# Substitutions in an antibody Fv designed against a DUF3553 protein

The starting design was an antibody Fv, modelled with both of its variable domains resting against a DUF3553 domain-containing protein from Crateriforma.

Target sequence: MNSHVAPRHFSVGDRLVDPERPKWGTGVVVRDSSAARSPTVGQRLDVEWEHRGLTTVLTATRNLKPLDA

Starting design: VH: QVQLVQSGAEVKKPGSSVKVSCKASGGTFSDDDFSWVRQAPGQGLEWMGGIIPISGTTNYAQKFQGRVTITADESTSTAYMELSSLRSEDTAVYYCARLDQNGVADVMDVWGKGTTVTVSS VL: QSVLTQPPSVSAAPGQKVTISCSGSSSLGSDFIVSWYQQLPGTAPKLLIYDNNQRASGIPDRFSGSKSGTSATLGITGLQTGDEADYYCGTLLGNGRPSRVFGGGTKLTVL

A model of the two together, with the target as the first chain:
């Protein structure tokens, strides 16, 4: 059974946080390598975190929150 | 290189609980996520649930919701899986696996050797 | 109903090529991300392929992955007797939390 909630969409340059990993600080999206946006997996993003460095995330598996309005 | 060392085999009676440990070495424990996967004899792999150690956040497969508890102890770099109300169908090898959050997209790239749990009267 | 469907077995001779399919149910849509795992007899699973077609560290290039629409494929060329194993595809489900599912597994026999 798939989730009923679509993942949030982010663009390159967006600032975000992962509330489940608070020690990582603020992330900045540096690359969107998604082939196409998907309700199942969302986007595939490279994010540079203040205190962790570069990670690759799938937005469908993370509860990412935008920092900017 | 991360290695995962699991606790030894267990023999349990129906209705009891089992708690399996998974000690990570060679990496930064709180930078990774961990999952538990079981495999009954002659059967395929079955994801049970996982944990984000830095926050303690867990997610469980619907089949195991209410019977499984996954925890992590950052001070010992150890994840635990506890399965309660054991039945004979819970006889399986229980694996822990690391999900590397550093450039590998949410896949289980390091696995423990497994812990055999046998449930019999 | 399985979310990921694999054939129960495949076989081929040493030196040949074999492919193993993994078909996603309609509930996944067409853009799910596939990983592949090898389980040699009596051992833990080992990651082979992630992100549909990326080889994990240390995996020789005779292992390859591809995906088109709702179907993913693991390819093994130059088949060796040591490749005889069970192979599982896997994917993730859910929004914001990891939830994993595996295919039923494919037993590869090298004859």
């Amino acid at each position: 059974m798939n989730s009923h909630v679509a993942p949030r969409h982010f663009s390159v340059g967006d600032r975000l946080v992962d509330p489940e990993r608070p020690k990582w600080g603020t992330g900045v999206v540096v690359r969107d390598s998604s082939a196409a946006r998907s309700p199942t997996v969302g986007q595939r993003l490279d994010v540079e975190w203040e205190h962790r460095g570069l990670t690759t995330v799938l937005t469908a598996t993370r509860n990412l929150k935008p920092l900017d309005a | 290189q991360v290695q995962l060392v699991q606790s030894g085999a267990e023999v349990k009676k129906p209705g009891s609980s089992v708690k399996v440990s998974c000690k990570a070495s060679g990496g930064t424990f709180s930078d990774d996520d961990f999952s538990w996967v079981r495999q009954a004899p002659g059967q395929g792999l079955e994801w049970m649930g996982g944990i984000i150690p830095i926050s303690g956040t867990t997610n469980y497969a619907q089949k195991f919701q209410g019977r499984v508890t996954i925890t992590a102890d950052e001070s010992t770099s150890t994840a635990y899986m506890e399965l309660s109300s054991l039945r004979s169908e819970d006889t399986a090898v229980y694996y822990c696996a690391r999900l590397d959050q550093n450039g590998v997209a949410d896949v289980m790239d390091v696995w423990g050797k497994g812990t055999t749990v046998t449930v019999s009267s | 109903q399985s979310v990921l469907t694999q054939p129960p077995s495949v076989s081929a001779a040493p030196g040949q090529k074999v492919t193993i399919s993994c078909s996603g149910s309609s509930s996944l849509g067409s853009d799910f991300i596939v990983s592949w795992y090898q389980q040699l007899p009596g051992t833990a699973p080992k990651l082979l392929i992630y992100d549909n077609n990326q080889r994990a560290s240390g995996i020789p290039d005779r292992f390859s992955g591809s995906k088109s629409g709702t179907s993913a494929t693991l390819g093994i060329t130059g088949l060796q007797t040591g490749d005889e194993a069970d192979y599982y595809c896997g994917t993730l489900l859910g929004n914001g939390r990891p939830s994993r599912v595996f295919g039923g597994g494919t037993k590869l026999t090298v004859l």

Binder residues carry the prefix H: (heavy chain) or L: (light chain), and target residues carry none. Numbering is sequential along each chain and follows no antibody scheme. All structures and binding effects were computed from modelled interfaces, not measured.

The heavy chain gathered around the target's E20 to W24 stretch, where H:D33 formed a salt bridge with R21, and also reached R52 and R62. The light chain lay against the S38 to V41 loop and a patch comprising L58, A60 and T61, with salt bridges from L:D51 to R44 and from L:R97 to E20. Each round altered the best design so far, called the template, and was compared with it.

Round 1. D to T at position H:31 was combined with G to K at position L:96. The aspartate had rested against R52, and the glycine had shared a backbone hydrogen bond with A60. The prediction marked the pair as a loss for binding, and the template was kept. The variant could not be placed reliably on the target, so no contacts explained the result, and neither substitution could be blamed alone.

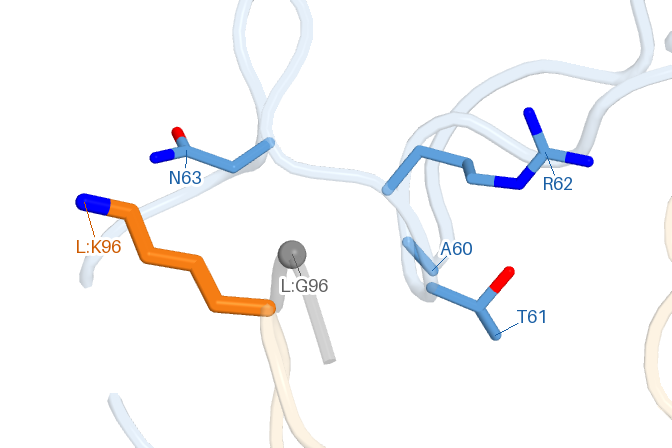
G to K at position L:96, with the old residue in gray, the new one in orange and target residues A60, T61, R62 and N63 in blue. Only one of the repeated predictions is pictured each time, with dashes for its possible hydrogen bonds; the description keeps to bonds found in a majority of the models.

Round 2. D to H at position H:33 accompanied G to F at position H:103. The aspartate had paired with R21, while the glycine had grazed T55 and T56. In predicted binding, the variant ranked alongside the template and was not adopted. The pose shifted: H:H33 hydrogen-bonded to the E20 backbone, H:F103 brushed R62, and H:Q101 lost its bond to R62. A new salt bridge from H:D31 to K23 may have helped offset the lost contacts.

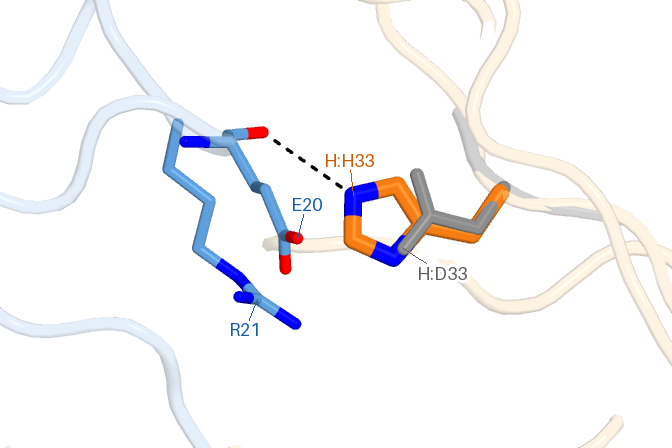
D to H at position H:33 near E20 and R21, with the old binder laid onto the new pose.

Round 3. L to V at position L:92 shortened a side chain that had lain against L58 and T61. Binding was expected to be stronger, and the variant became the template. L:V92 kept only the T61 contact, and the salt bridge from L:R97 to E20 disappeared. These losses did not explain the gain, although a more compact side chain may have fitted better beside T61.

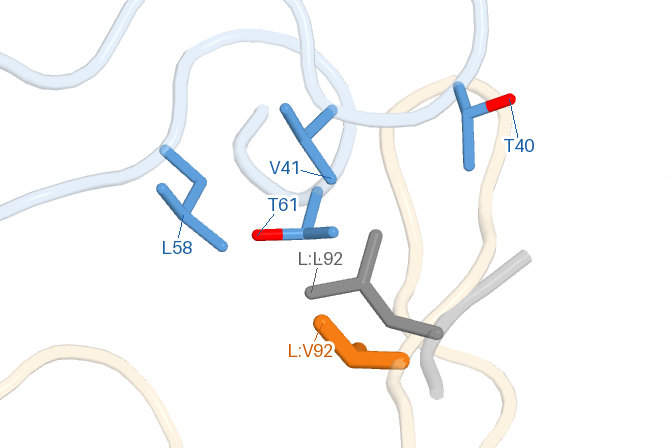
L to V at position L:92, with T40, V41, L58 and T61.

Round 4. V to I at position H:104 enlarged a residue that had only just reached T56. Its computed binding was on par with that of the template, which was retained. The isoleucine settled against R44 and T56, but this added contact apparently contributed little.

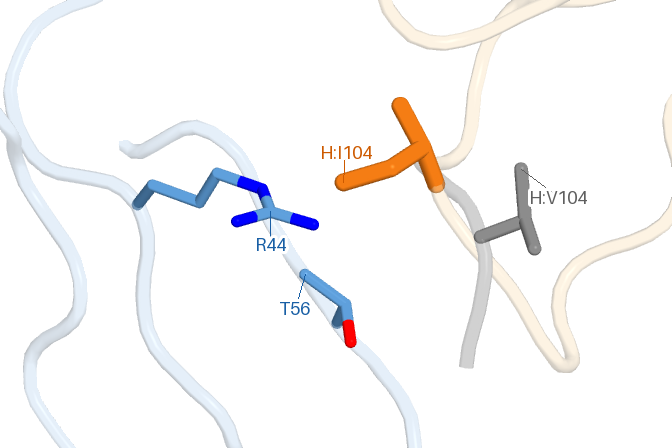
V to I at position H:104, with R44 and T56.

Round 5. I to V at position L:33 trimmed a side chain in contact with V41. In the model, this appeared to compromise binding, and the isoleucine stayed. No dependable pose emerged to show why; one possibility was that valine was too short to maintain the hydrophobic contact.

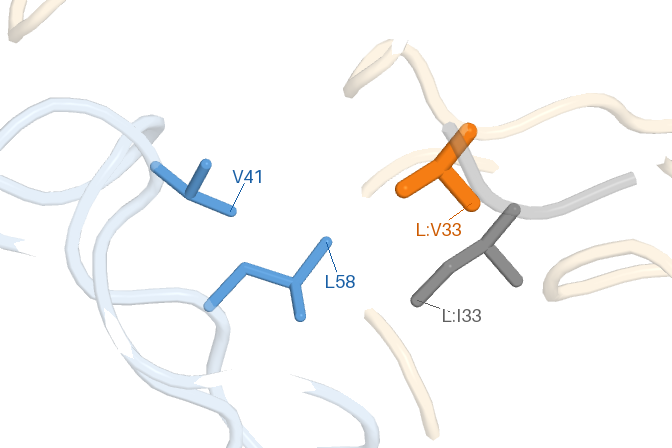
I to V at position L:33, with V41 and L58.

Round 6. I to W at position H:54 put a large aromatic ring where isoleucine had met R21 and K23. The substitution was expected to leave binding about as it was, and was set aside. The tryptophan lay against E20 and P22 instead. Hydrogen bonds to R21 and S38 formed elsewhere while L:D51 lost its salt bridge with R44, suggesting a roughly even exchange.

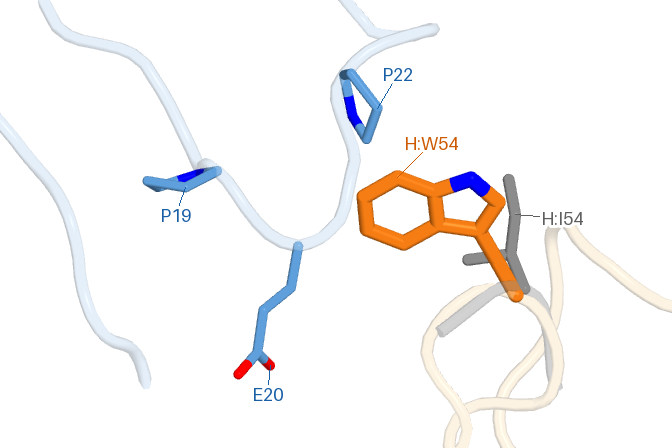
I to W at position H:54 near P19, E20 and P22, with the old binder laid onto the new pose.

Round 7. G to S at position L:96 added a side chain to the residue whose backbone had bonded to that of A60. The prediction counted this as a setback for binding, and the glycine was kept. In a shifted pose, the serine only skimmed E20 and N63, the A60 bond was gone, and L:P98 had left T61. The loop probably relied on glycine's small size or backbone freedom to approach A60.

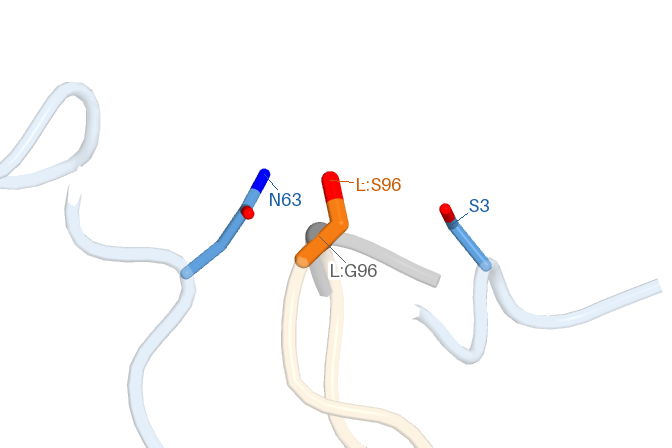
G to S at position L:96 near S3 and N63, with the old binder laid onto the new pose.

Round 8. V to A at position L:92 cut back the side chain that had sat against T61. The variant ranked below the template in predicted binding and was dropped. The pose moved, the alanine scarcely reached T61, and L:P98 lost contact with it, although H:D106 now met T61 and L:R97 regained its salt bridge with E20. Together with round 3, this suggested a size optimum, with leucine too large and alanine too small.

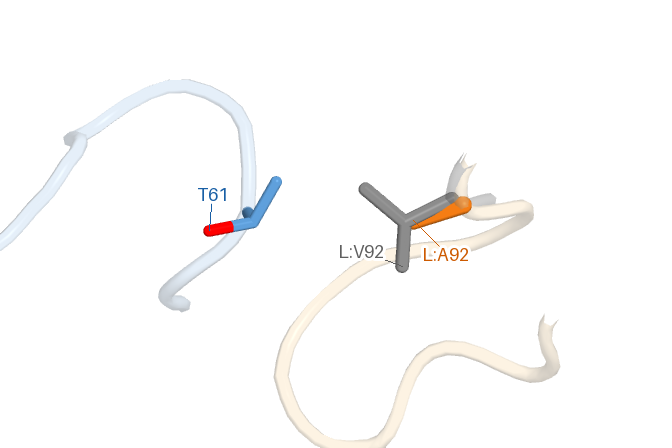
V to A at position L:92 near T61, with the old binder laid onto the new pose.

Round 9. T to I at position H:57 made a residue lying against E20 nonpolar. Binding was expected to be comparable to the template's, and the threonine remained. Isoleucine made the same contact, implying that the hydroxyl group was not essential there.

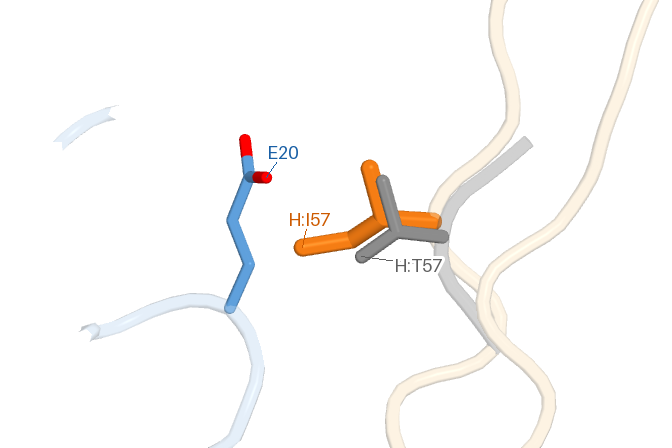
T to I at position H:57, with E20.

Round 10. I to D at position H:54 placed a negative charge where isoleucine had touched R21 and K23. Computed binding was far stronger than that of the template, and this variant replaced it. The aspartate fitted against R21, P22 and K23 and hydrogen-bonded to the K23 backbone. Elsewhere, L:D31 gained a bond to the V41 backbone and L:F32 met T40. A short carboxylate probably suited this site because it could accept a backbone hydrogen bond at the start of a helical turn while lying near two basic residues.

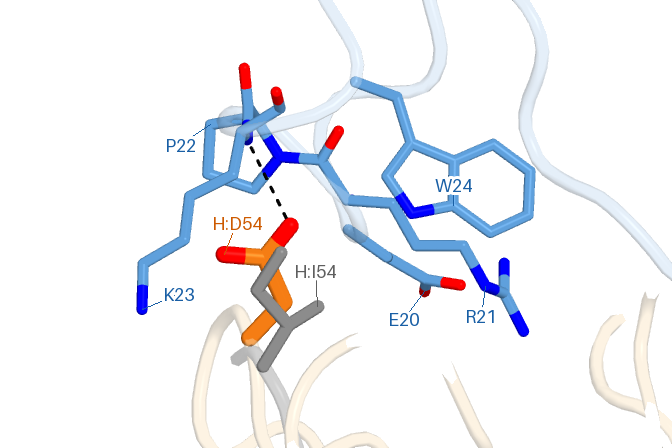
I to D at position H:54, with E20, R21, P22, K23 and W24.

Round 11. D to E at position H:54 lengthened the acid that had engaged R21, P22 and the K23 backbone. This appeared to impair modelled binding, so the aspartate stayed. Glutamate kept the same local contacts, and the H:D31 backbone gained a bond to R52, but L:D31 lost its bonds to the T40 and V41 backbone. The extra methylene may have made it harder for both chains to engage at once.

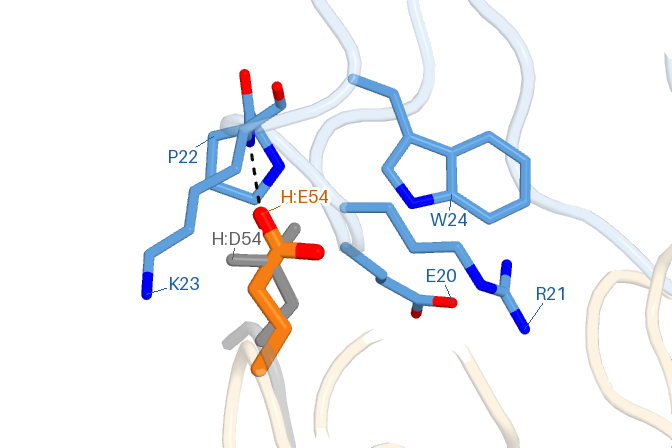
D to E at position H:54, with E20, R21, P22, K23 and W24.

Round 12. S to L at position H:55 was paired with N to I at position H:102. The serine had hydrogen-bonded to the E20 backbone, and the asparagine to R52. Together they were expected to weaken binding and were not carried forward. H:L55 leaned on E20 and P22, H:I102 made only glancing contact with L54, and L:F32 left T40. Losing the hydrogen bonds was a plausible cause, but the two effects could not be separated.

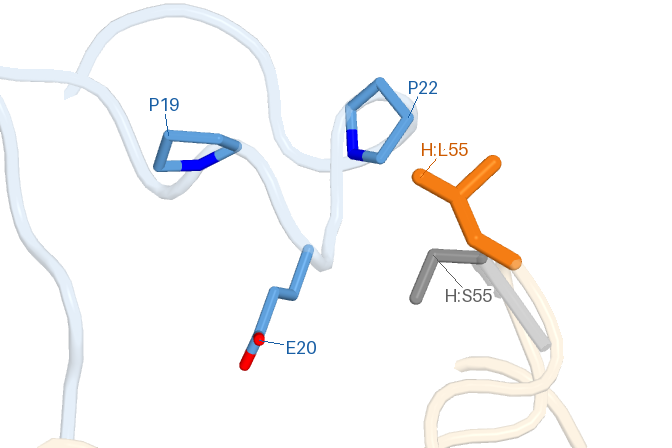
S to L at position H:55, with P19, E20 and P22.

Round 13. V to L at position H:104 came with R to G at position L:100. The valine had lightly brushed R44 and T56, whereas the arginine had made no consistent target contact. The prediction judged the pair unfavorable for binding, and the template stood. Neither new residue held a contact with the target. Despite new polar contacts from the heavy chain to R52 and E20, L:D31 lost contacts with S38, T40 and V41, pointing to an indirect effect of one or both substitutions.

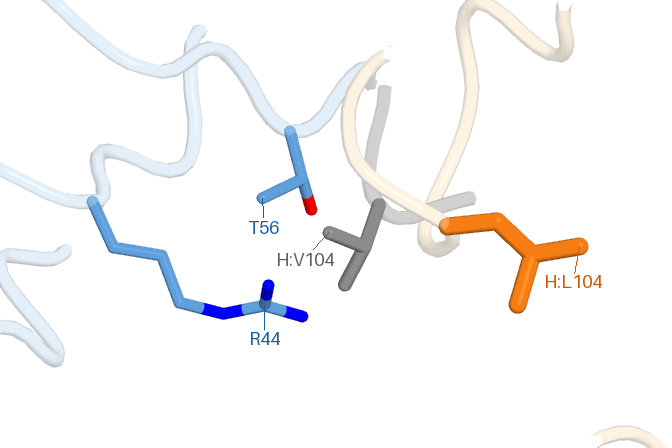
V to L at position H:104, with R44 and T56.

Round 14. D to G at position H:31 was combined with S to E at position H:55, replacing residues that had engaged R52 and E20, respectively. The variant ranked far below the template in predicted binding and was discarded. The pose shifted, with the H:G31 backbone bonded to R52. H:E55 took up contacts with R21, P22 and K23, while H:D54 lost those with R21 and P22 and bonded to W24. The adjacent acids may have competed for one site, although the glycine could also have contributed.

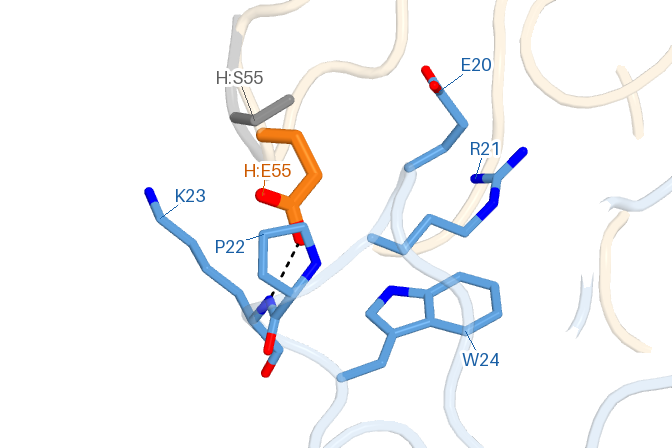
S to E at position H:55 near the E20 to W24 stretch, with the old binder laid onto the new pose.

Round 15. R to P at position L:97 replaced a residue that by then only grazed E20. The substitution appeared to compromise modelled binding severely, and the arginine was retained. Proline also grazed E20, but the pose changed, and contacts from H:T57 to E20, H:N102 to R52 and L:D31 to S38 were lost. Its constrained backbone probably reshaped the loop next to L:G96.

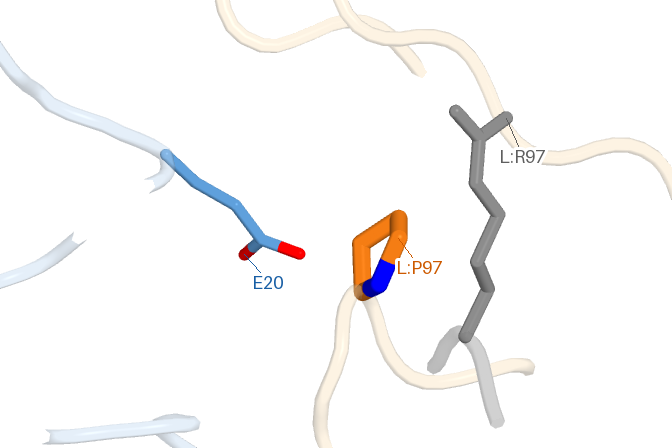
R to P at position L:97 near E20, with the old binder laid onto the new pose.

Round 16. I to V at position H:52 accompanied V to I at position H:104. The isoleucine had lain against E20 and R21, and the valine had just reached R44 and T56. Binding was expected to be stronger, and both substitutions entered the template. H:V52 kept the R21 contact, H:I104 had no persistent target contact, and H:S55 gained a backbone-to-backbone hydrogen bond with E20. The smaller H:V52 may have let its loop settle closer. However, it was never tested alone, and the neutral result for H:I104 in round 4 came from an earlier template.

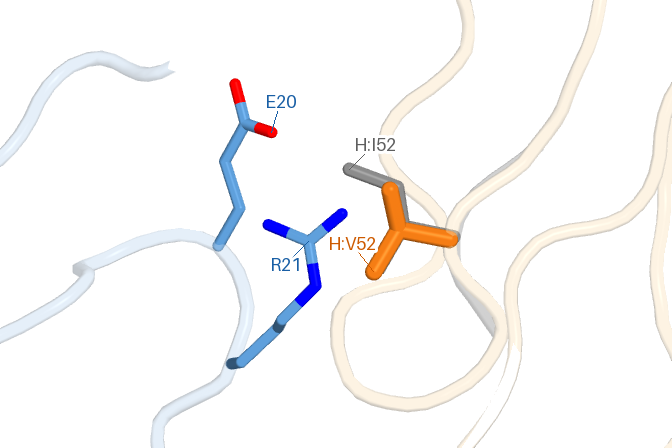
I to V at position H:52, with E20 and R21.

Round 17. G to Y at position H:103 added an aromatic side chain where glycine had skimmed T56. Computed binding was about level with that of the template, which stayed in place. The tyrosine found no lasting partner on the target, suggesting that bulk was tolerated there but went unused.

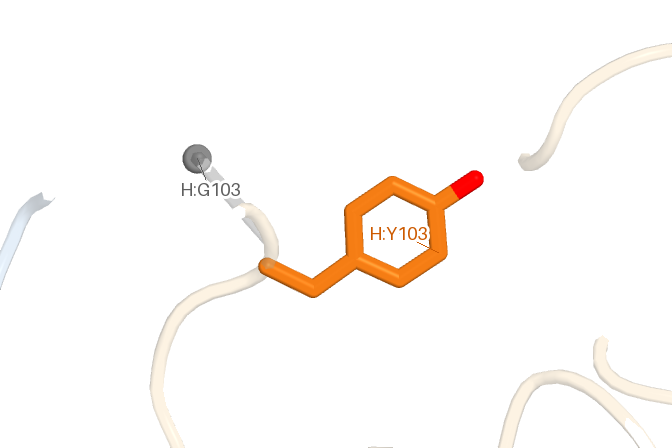
G to Y at position H:103, with the old binder laid onto the new pose and no target residue close enough to draw.

Round 18. A to N at position H:105 introduced an amide where alanine had lightly touched T56. The prediction rated this neutral for binding, and it was not adopted. The asparagine made only marginal contact with T56, V57 and R62, and L:I33 lost its contact with V41. The position seemed too loosely engaged for the amide to help.

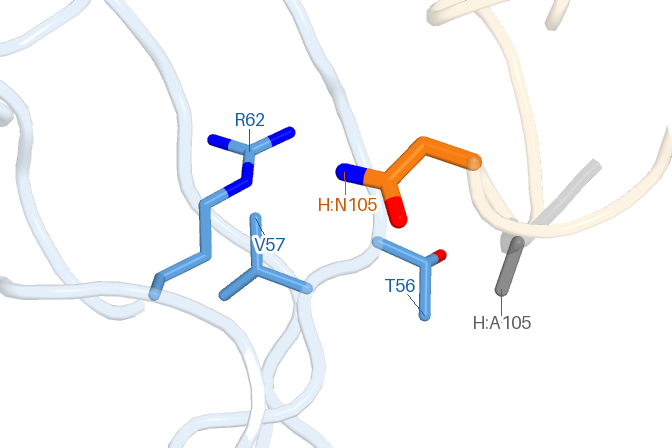
A to N at position H:105, with T56, V57 and R62.

The best design overall was the template established in round 16. It carried I to V at position H:52, I to D at position H:54, V to I at position H:104 and L to V at position L:92. It was predicted to bind far better than the starting design, and its interface was modelled with confidence.

Final design: VH: QVQLVQSGAEVKKPGSSVKVSCKASGGTFSDDDFSWVRQAPGQGLEWMGGIVPDSGTTNYAQKFQGRVTITADESTSTAYMELSSLRSEDTAVYYCARLDQNGIADVMDVWGKGTTVTVSS VL: QSVLTQPPSVSAAPGQKVTISCSGSSSLGSDFIVSWYQQLPGTAPKLLIYDNNQRASGIPDRFSGSKSGTSATLGITGLQTGDEADYYCGTVLGNGRPSRVFGGGTKLTVL

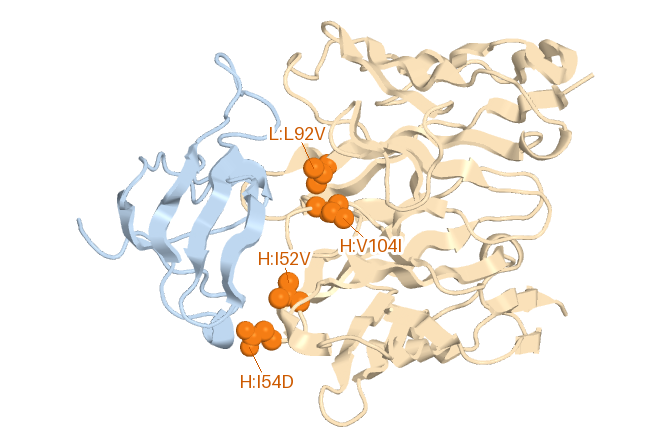
The whole final complex, with the target in pale blue, the binder in pale orange and the side chains that differ from the start as orange spheres.

On the heavy chain, the predictions favored acidic and small polar residues facing the target's E20 to W24 stretch. The clearest preference was for aspartate at H:54, bonded to the K23 backbone, over hydrophobic residues or the longer glutamate. Around it, the favored design had a compact H:V52 against R21, H:S55 bonded to the E20 backbone, and salt bridges from H:D33 to R21 and from framework residue H:E74 to K23. The amides of H:Q101 and H:N102 suited hydrogen bonding to R62 and R52.

On the light chain, the predictions favored a medium-sized valine at L:92 against T61, isoleucine at L:33 against V41 and L58, and glycine at L:96 for the backbone bond to A60. L:D31 held the R37 to V41 loop and L:D51 paired with R44, although neither was varied. The predictions argued against proline at L:97 and, on the evidence of paired substitutions only, against leucine or glutamate at H:55 and the loss of H:N102 or L:R100. Larger side chains at H:57 or H:103 to H:105 brought no predicted benefit on their own, so close fit and hydrogen bonds to the target backbone appeared to matter more than added bulk.